# Designing an antibody against a DUF1844 protein

The target is a DUF1844 domain-containing protein from unclassified Theionarchaea, and the sequence used may be just one domain of it. The site is a mostly helical surface with an adjoining loop.

Target sequence: MSEESTEPVMDFSIYVLNLVTAALYAFGDLGDEKEKDINTAKSIIDILTMLKEKTKGNLTPEEKKILSESIHDMQMRYLKEIKYL

The binder is an antibody Fv, made of heavy-chain (HC) and light-chain (LC) variable domains.

Starting design: VH: QVQLVQSGAEVKKPGSSVKVSCKASGGSINRYFSSWVRQAPGQGLEWMGWILALADMTNYAQKFQGRVIITADESSNTAYMELNSLKSEDTAVYYCAKGSVHPVEDNPWVFTLSLDIWGQGTMVTVSS VL: DIVLTQTPLSLPVSLGDQASISCRSSQSHVYGNAKIVIHWYLQKPGQSPKLLIYKTSNRASGVPDRFSGSGSGTDFTLKISRVEAEDLGVYFCSQSFVTQPITFGAGTKLELK

Predicted structure:
Amino acid sequence: MSEESTEPVMDFSIYVLNLVTAALYAFGDLGDEKEKDINTAKSIIDILTMLKEKTKGNLTPEEKKILSESIHDMQMRYLKEIKYL
Amino acid sequence: QVQLVQSGAEVKKPGSSVKVSCKASGGSINRYFSSWVRQAPGQGLEWMGWILALADMTNYAQKFQGRVIITADESSNTAYMELNSLKSEDTAVYYCAKGSVHPVEDNPWVFTLSLDIWGQGTMVTVSS
Amino acid sequence: DIVLTQTPLSLPVSLGDQASISCRSSQSHVYGNAKIVIHWYLQKPGQSPKLLIYKTSNRASGVPDRFSGSGSGTDFTLKISRVEAEDLGVYFCSQSFVTQPITFGAGTKLELK
């Protein structure tokens, strides 16, 4: 097991924040009007979903809440984008 | 475009709390980070924290962790900053600012924030 | 936290002078390979700060072309080619990434000598 980490330390919740920001940007929800990249947004949602599976049983209550809410919110935003909602 | 209007000046006693509002018009609070920055008299700018309202995610400066609460209300298009356990050194002008997101190096994981629109500021005076 | 060191802290000028303000960052990268970029703000007396330059060299909307920003690594510069009265005030450099504390330099007061 490696104990080396680069400072500052990236924790799980911060990594989820990066992914949510990237997804929202790809949806065109953040910043100026930009070309939407829905495929990238979907890929990020898939990454978040995979993380939920791989971290099952290994998250703090706060980390689990942040991840679960993020996935739900991004999935709902995706459904709205493809007009299921 | 986006305009930010803050609540009025407040005079507070030590140990009390203050809650400053920042109402946005001309754009949705969900499209940017709402950042809070304060400036003590004659001093520089000090970041307190931000909220990404769309995702209900916050980040606070270590100095204010445990004393600051930043929230947003989508229905009123308003961000709030509450600072608890006030001390005389908390006397400052408190600004809200729109944090606009820019990608860096075409990396889907790295974004910088520019504070491109600022509220007019709210003077909070903490005195006995 | 990323520390930004501005020099000079006070810059007396005559109108029409060229002015140059330095901002030095305590580190050149975040997340291993994401390079630091600098935003510049002007705060005139009694006013809120106003964005001048974002991402090191991009002028914000409505900012005259006499303002230019440059730099890389740890060393960044704001230049004013010909100072006008409306340019007087305090200039702050800043760095900001979504997952890091936002930090500011201490400010540089541009004032008439």

Numbering is sequential along each chain and follows no antibody scheme. Binder residues carry HC or LC, and all others belong to the target. Every structure and outcome here is computed, and none has been confirmed by experiment.

Each step makes two substitutions in the template, the best design so far, so the outcome belongs to the pair.

## The central helix and its neighbours

Step 1. Could you tell me whether tryptophan in place of HC Leu52, with asparagine in place of HC Phe111, improves predicted affinity?

Prediction: No, modelled affinity drops sharply, and the template stays.

In the template, HC Phe111 of CDR-H3 rests against Thr21, Ala22 and Tyr25, while HC Leu52 grazes Thr21, Leu24 and Leu30. The variant cannot be placed reliably on the target. Asparagine may be too polar for this helical patch, and tryptophan may be too bulky.

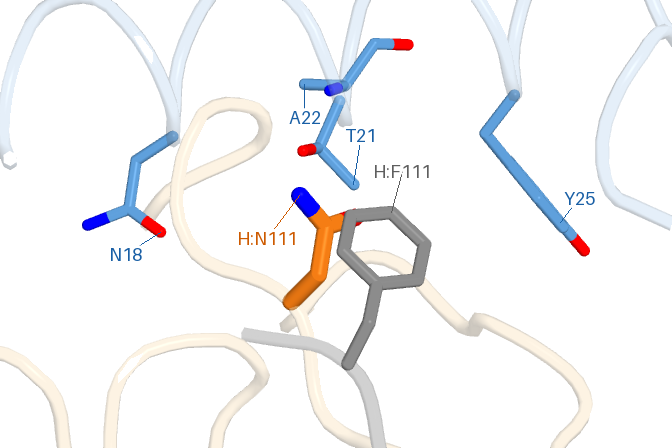
Asparagine in place of HC Phe111 near Thr21, Ala22 and Tyr25, with the old side chain gray, the new one orange and target residues blue. The close-ups each come from a single predicted structure, whose polar contacts are dashed; a bond that most other predictions lack is treated as absent in the text.

Step 2. True or false: glycine in place of HC Asn30, with methionine in place of HC Phe111, changes predicted binding very little.

Prediction: True, and neither substitution is kept.

Methionine covers Thr21, Ala22 and Tyr25 as phenylalanine does, suggesting that a ring is dispensable here. Glycine gives up only faint contacts with Asp29 and Leu30. Nearby, HC Val101 picks up Tyr25 and LC Val98 picks up Thr21.

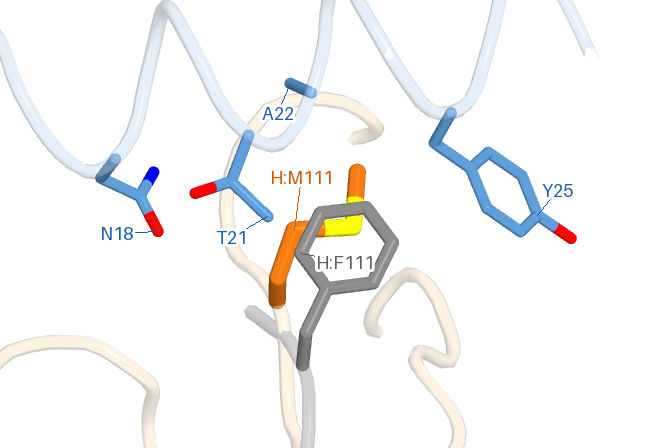
Methionine in place of HC Phe111, with Thr21, Ala22 and Tyr25.

Step 3. With asparagine in place of HC Phe33 and valine in place of LC Tyr31, does the binder gain or lose predicted affinity?

Prediction: It loses computed affinity, so the template stands.

HC Phe33 leans on Thr21, whereas asparagine finds no lasting partner. The LC valine preserves tyrosine's contact with Met10, and HC Leu52 gains Leu30. The missing phenyl ring is a plausible cause, though the smaller LC side chain could contribute.

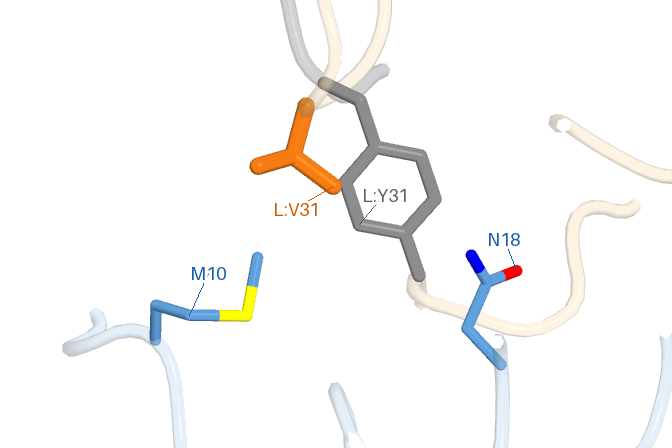
Valine in place of LC Tyr31, with Met10 and Asn18.

Step 4. Should I prioritize isoleucine in place of HC Leu54, with aspartate in place of HC Phe111?

Prediction: No, set the pair aside; expected binding falls steeply.

HC Leu54 normally sits against Leu24, but no dependable complex emerges to show what isoleucine does. Aspartate is the more drastic change: burying its charge against Thr21, Ala22 and Tyr25 would probably be costly.

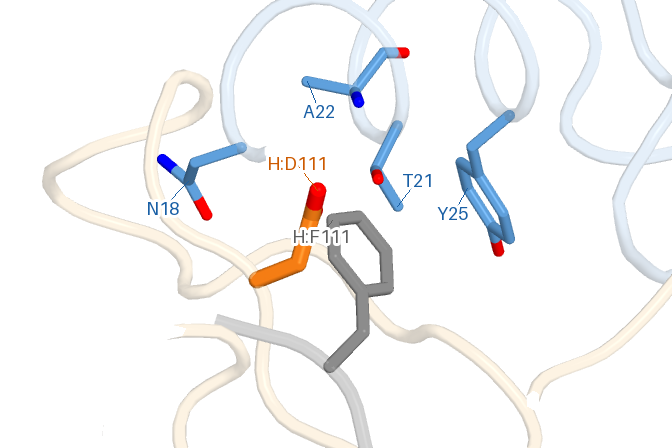
Aspartate in place of HC Phe111, with Thr21, Ala22 and Tyr25.

Step 5. What is the likely effect of arginine in place of HC Phe111, with glutamine in place of LC Val98?

Prediction: Likely a loss in modelled binding, and the template is retained.

Arginine holds on to Tyr25 but lets go of Thr21 and Ala22. Glutamine trades valine's nonpolar contact with Leu17 for a hydrogen bond to Asn18 and contact with Thr21, while HC Val101 gains Tyr25. These additions apparently cannot repay the lost hydrophobic packing.

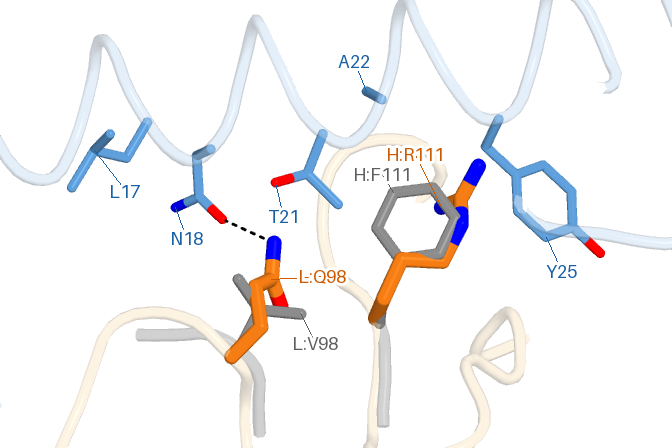
Arginine in place of HC Phe111 and glutamine in place of LC Val98, with Leu17, Asn18, Thr21 and Tyr25.

## The target loop and the flanks of the site

Step 6. Does isoleucine in place of HC Arg31, with lysine in place of LC Thr99, disrupt the modelled association?

Prediction: Yes, computed association is severely disrupted, and the pair is dropped.

HC Arg31 lies against Asp29 and hydrogen-bonds to the backbone of Gly28 and Gly31, with a further main-chain bond to Gly31. LC Thr99 fits against Ile14 and Asn18. The variant has no trustworthy placement, so the cause is uncertain: isoleucine's side chain cannot donate hydrogen bonds, and lysine may crowd the helix.

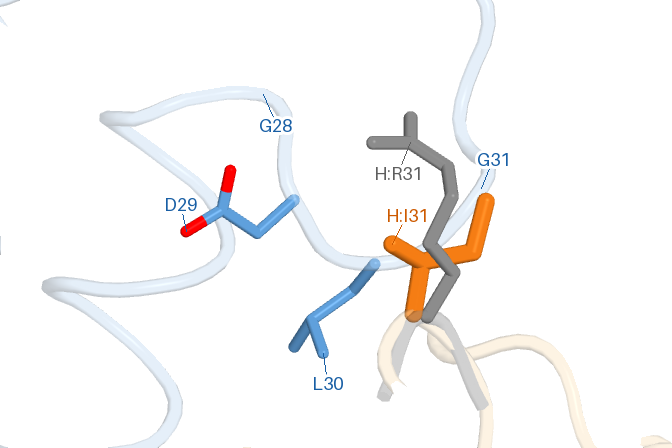
Isoleucine in place of HC Arg31, with the loop from Gly28 to Gly31.

Step 7. Could you tell me whether phenylalanine in place of HC Tyr32, with tyrosine in place of HC Val101, improves predicted affinity?

Prediction: No, expected affinity drops, leaving the template unchanged.

The new tyrosine keeps valine's contact with Leu30, adds Tyr25, and both touches and hydrogen-bonds to Thr21. HC Leu54 also gains Asp29. However, HC Phe111 loses Thr21, and the new phenylalanine lacks the light touch of HC Tyr32 on Leu30. The larger residue at HC 101 may be competing with its neighbour for Thr21.

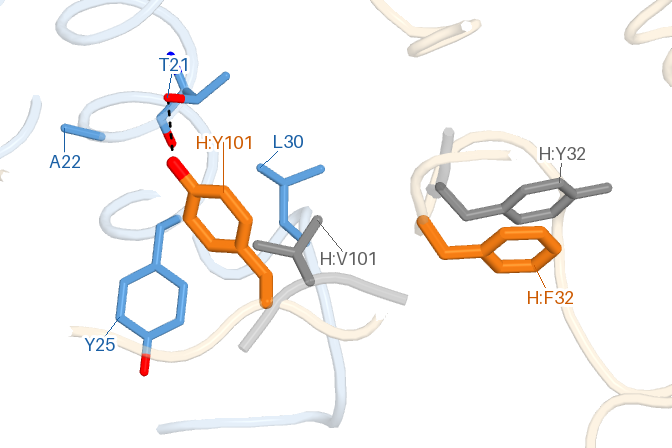
Tyrosine in place of HC Val101 and phenylalanine in place of HC Tyr32, with Thr21, Tyr25 and Leu30.

Step 8. True or false: lysine in place of HC Ala55, with isoleucine in place of HC Met57, changes predicted binding very little.

Prediction: True, so the template carries on.

Alanine only brushes Val20, whereas lysine reaches Leu24 and forms a salt bridge with Asp73. Isoleucine maintains methionine's contact with Leu17. The salt bridge brings no evident net benefit, perhaps because water competes for both charges.

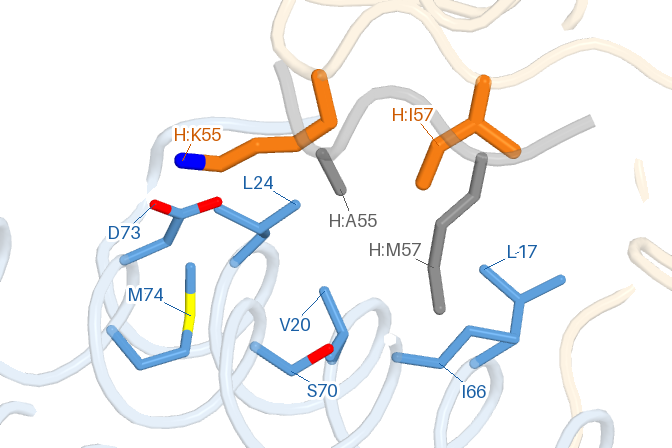
Lysine in place of HC Ala55 and isoleucine in place of HC Met57, with Leu17, Val20, Leu24 and Asp73.

Step 9. With leucine in place of HC Arg31 and tryptophan in place of HC Ala55, does the binder gain or lose predicted affinity?

Prediction: It loses modelled affinity, and neither substitution is adopted.

Leucine still meets Asp29 but makes none of arginine's hydrogen bonds to the loop. Tryptophan spreads over Val20, Asp73 and Met74, yet the binder shifts and HC Trp50 loses Leu17. Either the loosened loop or the added bulk could be responsible.

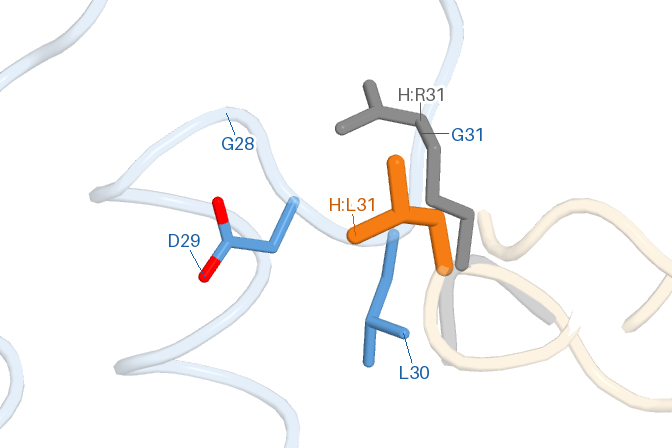
Leucine in place of HC Arg31, with Gly28, Asp29 and Gly31.

Step 10. Should I prioritize lysine in place of HC Leu52, with serine in place of HC Trp109?

Prediction: No, pass over it; predicted binding falls far below the template's.

No reliable bound arrangement is found. Serine is probably too small to replace tryptophan against Leu19, and lysine would bring a charge to the largely nonpolar area around Thr21, Leu24 and Leu30.

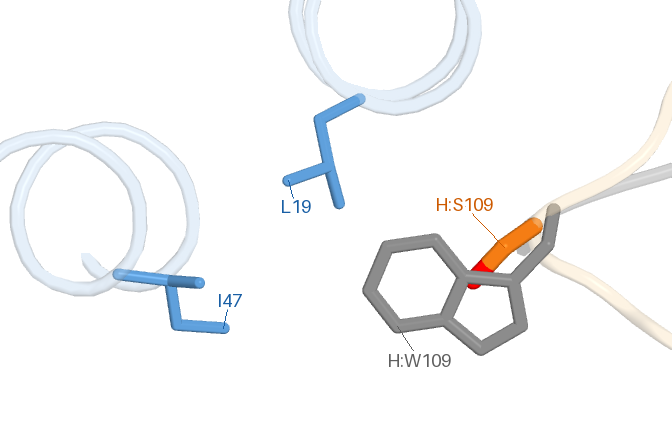
Serine in place of HC Trp109, with Leu19 and Ile47.

Step 11. What is the likely effect of tyrosine in place of HC Arg31, with glutamate in place of HC Val101?

Prediction: Likely a loss in computed binding, so the template holds.

Tyrosine keeps Asp29 but forfeits arginine's hydrogen bonds. Glutamate retains Leu30 and bonds to the Gly31 backbone. The binder moves, with HC Ser100 bonding to Asp32 and LC Tyr31 reaching Ile14. The new bonds seem a poor exchange for the original hold on the loop.

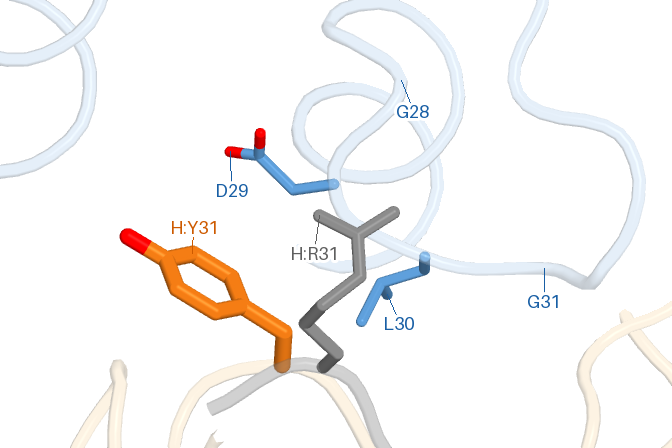
Tyrosine in place of HC Arg31, with Gly28, Asp29 and Gly31.

Step 12. Does lysine in place of HC Arg31, with glutamate in place of HC Ser100, disrupt the modelled association?

Prediction: No, predicted association is promoted, and both substitutions enter the template.

Of arginine's contacts, lysine keeps only the main-chain hydrogen bond with Gly31, which the leucine and tyrosine variants lack. Glutamate just reaches Gly31 and Asp32, where serine has no stable contact. A positive charge at HC 31 may suit this acidic loop, but the contacts do not explain the improvement.

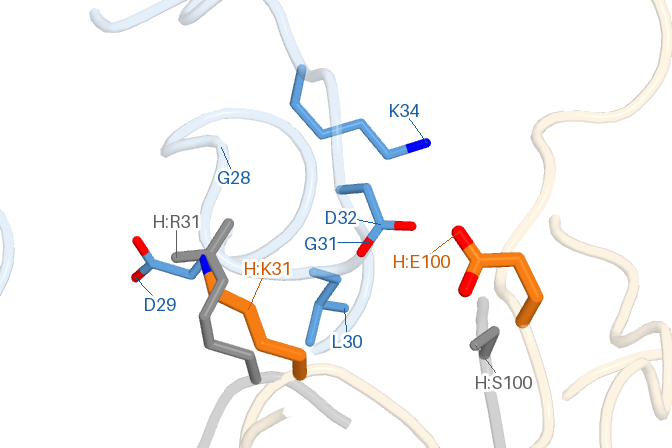
Lysine in place of HC Arg31 and glutamate in place of HC Ser100, with Asp29, Gly31, Asp32 and Lys34.

## CDR-H3 against the helical surface

Step 13. Could you tell me whether alanine in place of HC Val101, with tyrosine in place of HC Pro108, improves predicted affinity?

Prediction: No, computed affinity drops, and the pair is discarded.

In the current template, HC Val101 presses against Tyr25, which alanine scarcely reaches. Tyrosine loses proline's slight contact with Ala22 and finds no steady replacement. Thinner packing or a less rigid CDR-H3 could account for the decline.

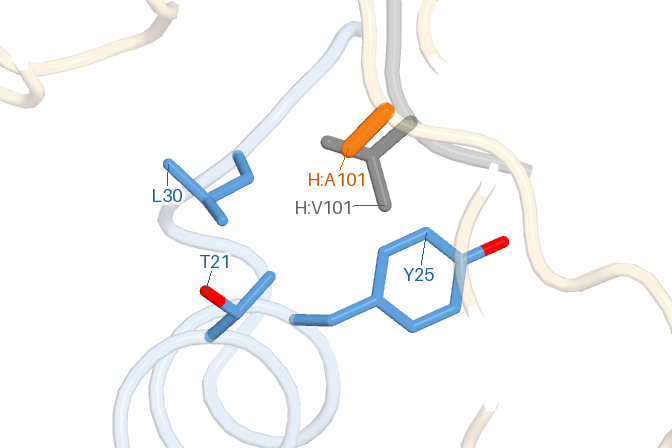
Alanine in place of HC Val101, with Thr21, Tyr25 and Leu30.

Step 14. True or false: leucine in place of both HC Trp109 and HC Phe111 changes predicted binding very little.

Prediction: False; modelled binding improves greatly, and this variant becomes the template.

HC Leu109 keeps the backbone hydrogen bond to Asn18 and the contact with Ile44, while giving up Leu19 and Ile47. HC Leu111 holds Thr21 and Ala22 but releases Tyr25. Meanwhile, HC Leu52 settles onto Leu17 and Thr21, and HC Val101 gains Thr21. Smaller hydrophobic side chains may let their neighbours sit closer to the helix.

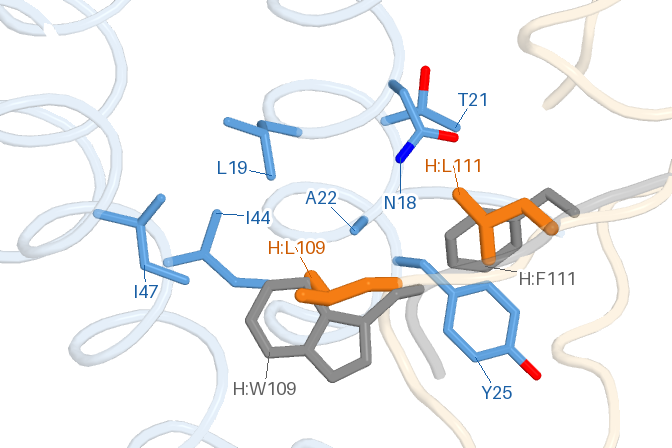
Leucine in place of HC Trp109 and HC Phe111, with Asn18, Thr21, Ala22 and Ile44.

Step 15. With threonine in place of HC Leu54 and proline in place of HC Val101, does the binder gain or lose predicted affinity?

Prediction: It loses expected affinity, and the template is kept.

Threonine only skims Leu24 and Leu30, where leucine fits against Leu24. Proline retains Tyr25 but exchanges Thr21 for Leu30 and Gly31. Other contacts also move toward the loop: HC Leu52 swaps Leu17 for Leu30, HC Glu100 meets Gly31, and HC Lys98 forms a salt bridge with Asp32, while HC Asn59 loses Ile14. Gains on the loop apparently fail to offset losses along the helix.

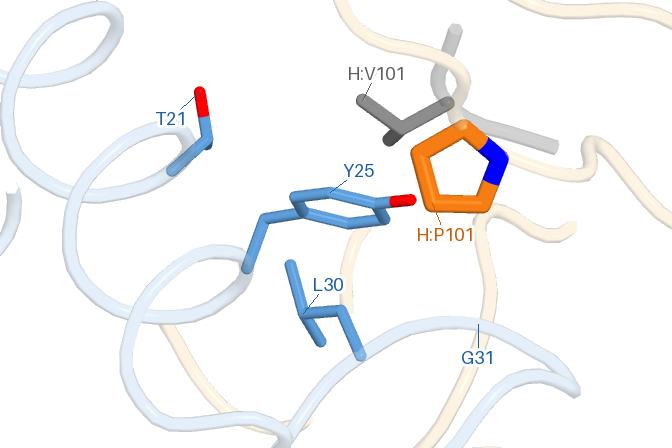
Proline in place of HC Val101, with Thr21, Tyr25, Leu30 and Gly31.

## The whole interface

The best design comes from step 14 and differs from the start by HC Lys31, HC Glu100, HC Leu109 and HC Leu111. Its interface is confidently modelled, and its predicted binding is far better than the starting design's.

Final design: VH: QVQLVQSGAEVKKPGSSVKVSCKASGGSINKYFSSWVRQAPGQGLEWMGWILALADMTNYAQKFQGRVIITADESSNTAYMELNSLKSEDTAVYYCAKGEVHPVEDNPLVLTLSLDIWGQGTMVTVSS VL: DIVLTQTPLSLPVSLGDQASISCRSSQSHVYGNAKIVIHWYLQKPGQSPKLLIYKTSNRASGVPDRFSGSGSGTDFTLKISRVEAEDLGVYFCSQSFVTQPITFGAGTKLELK

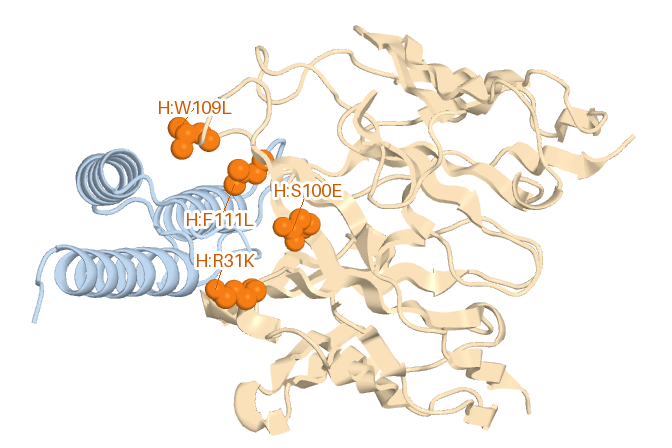
The final complex, with the target pale blue, the binder pale orange and side chains that differ from the start as orange spheres.

The predictions favor close, mostly hydrophobic packing along the helix from Ile14 to Tyr25. HC Phe33, HC Leu52, HC Val101 and HC Leu111 surround Thr21. HC Leu54 covers Leu24, HC Met57 covers Val16, Leu17 and Val20, and HC Pro103 meets Tyr25. LC Tyr31, LC Val98 and LC Thr99 hold the stretch from Met10 to Asn18.

In CDR-H3, they favor leucines together at HC 109 and HC 111, with valine retained at HC 101. At the target loop, they favor lysine at HC 31, bonded through its main chain to Gly31, in combination with glutamate at HC 100.

Bearing in mind that every substitution has a partner, the predictions argue against polar or charged residues at HC 111, uncharged hydrophobic or aromatic residues at HC 31, bulk or charge at HC 52, and small polar residues at HC 33, HC 54 or HC 109. Extra hydrogen bonds and salt bridges are not favored when they cost packing on the helix.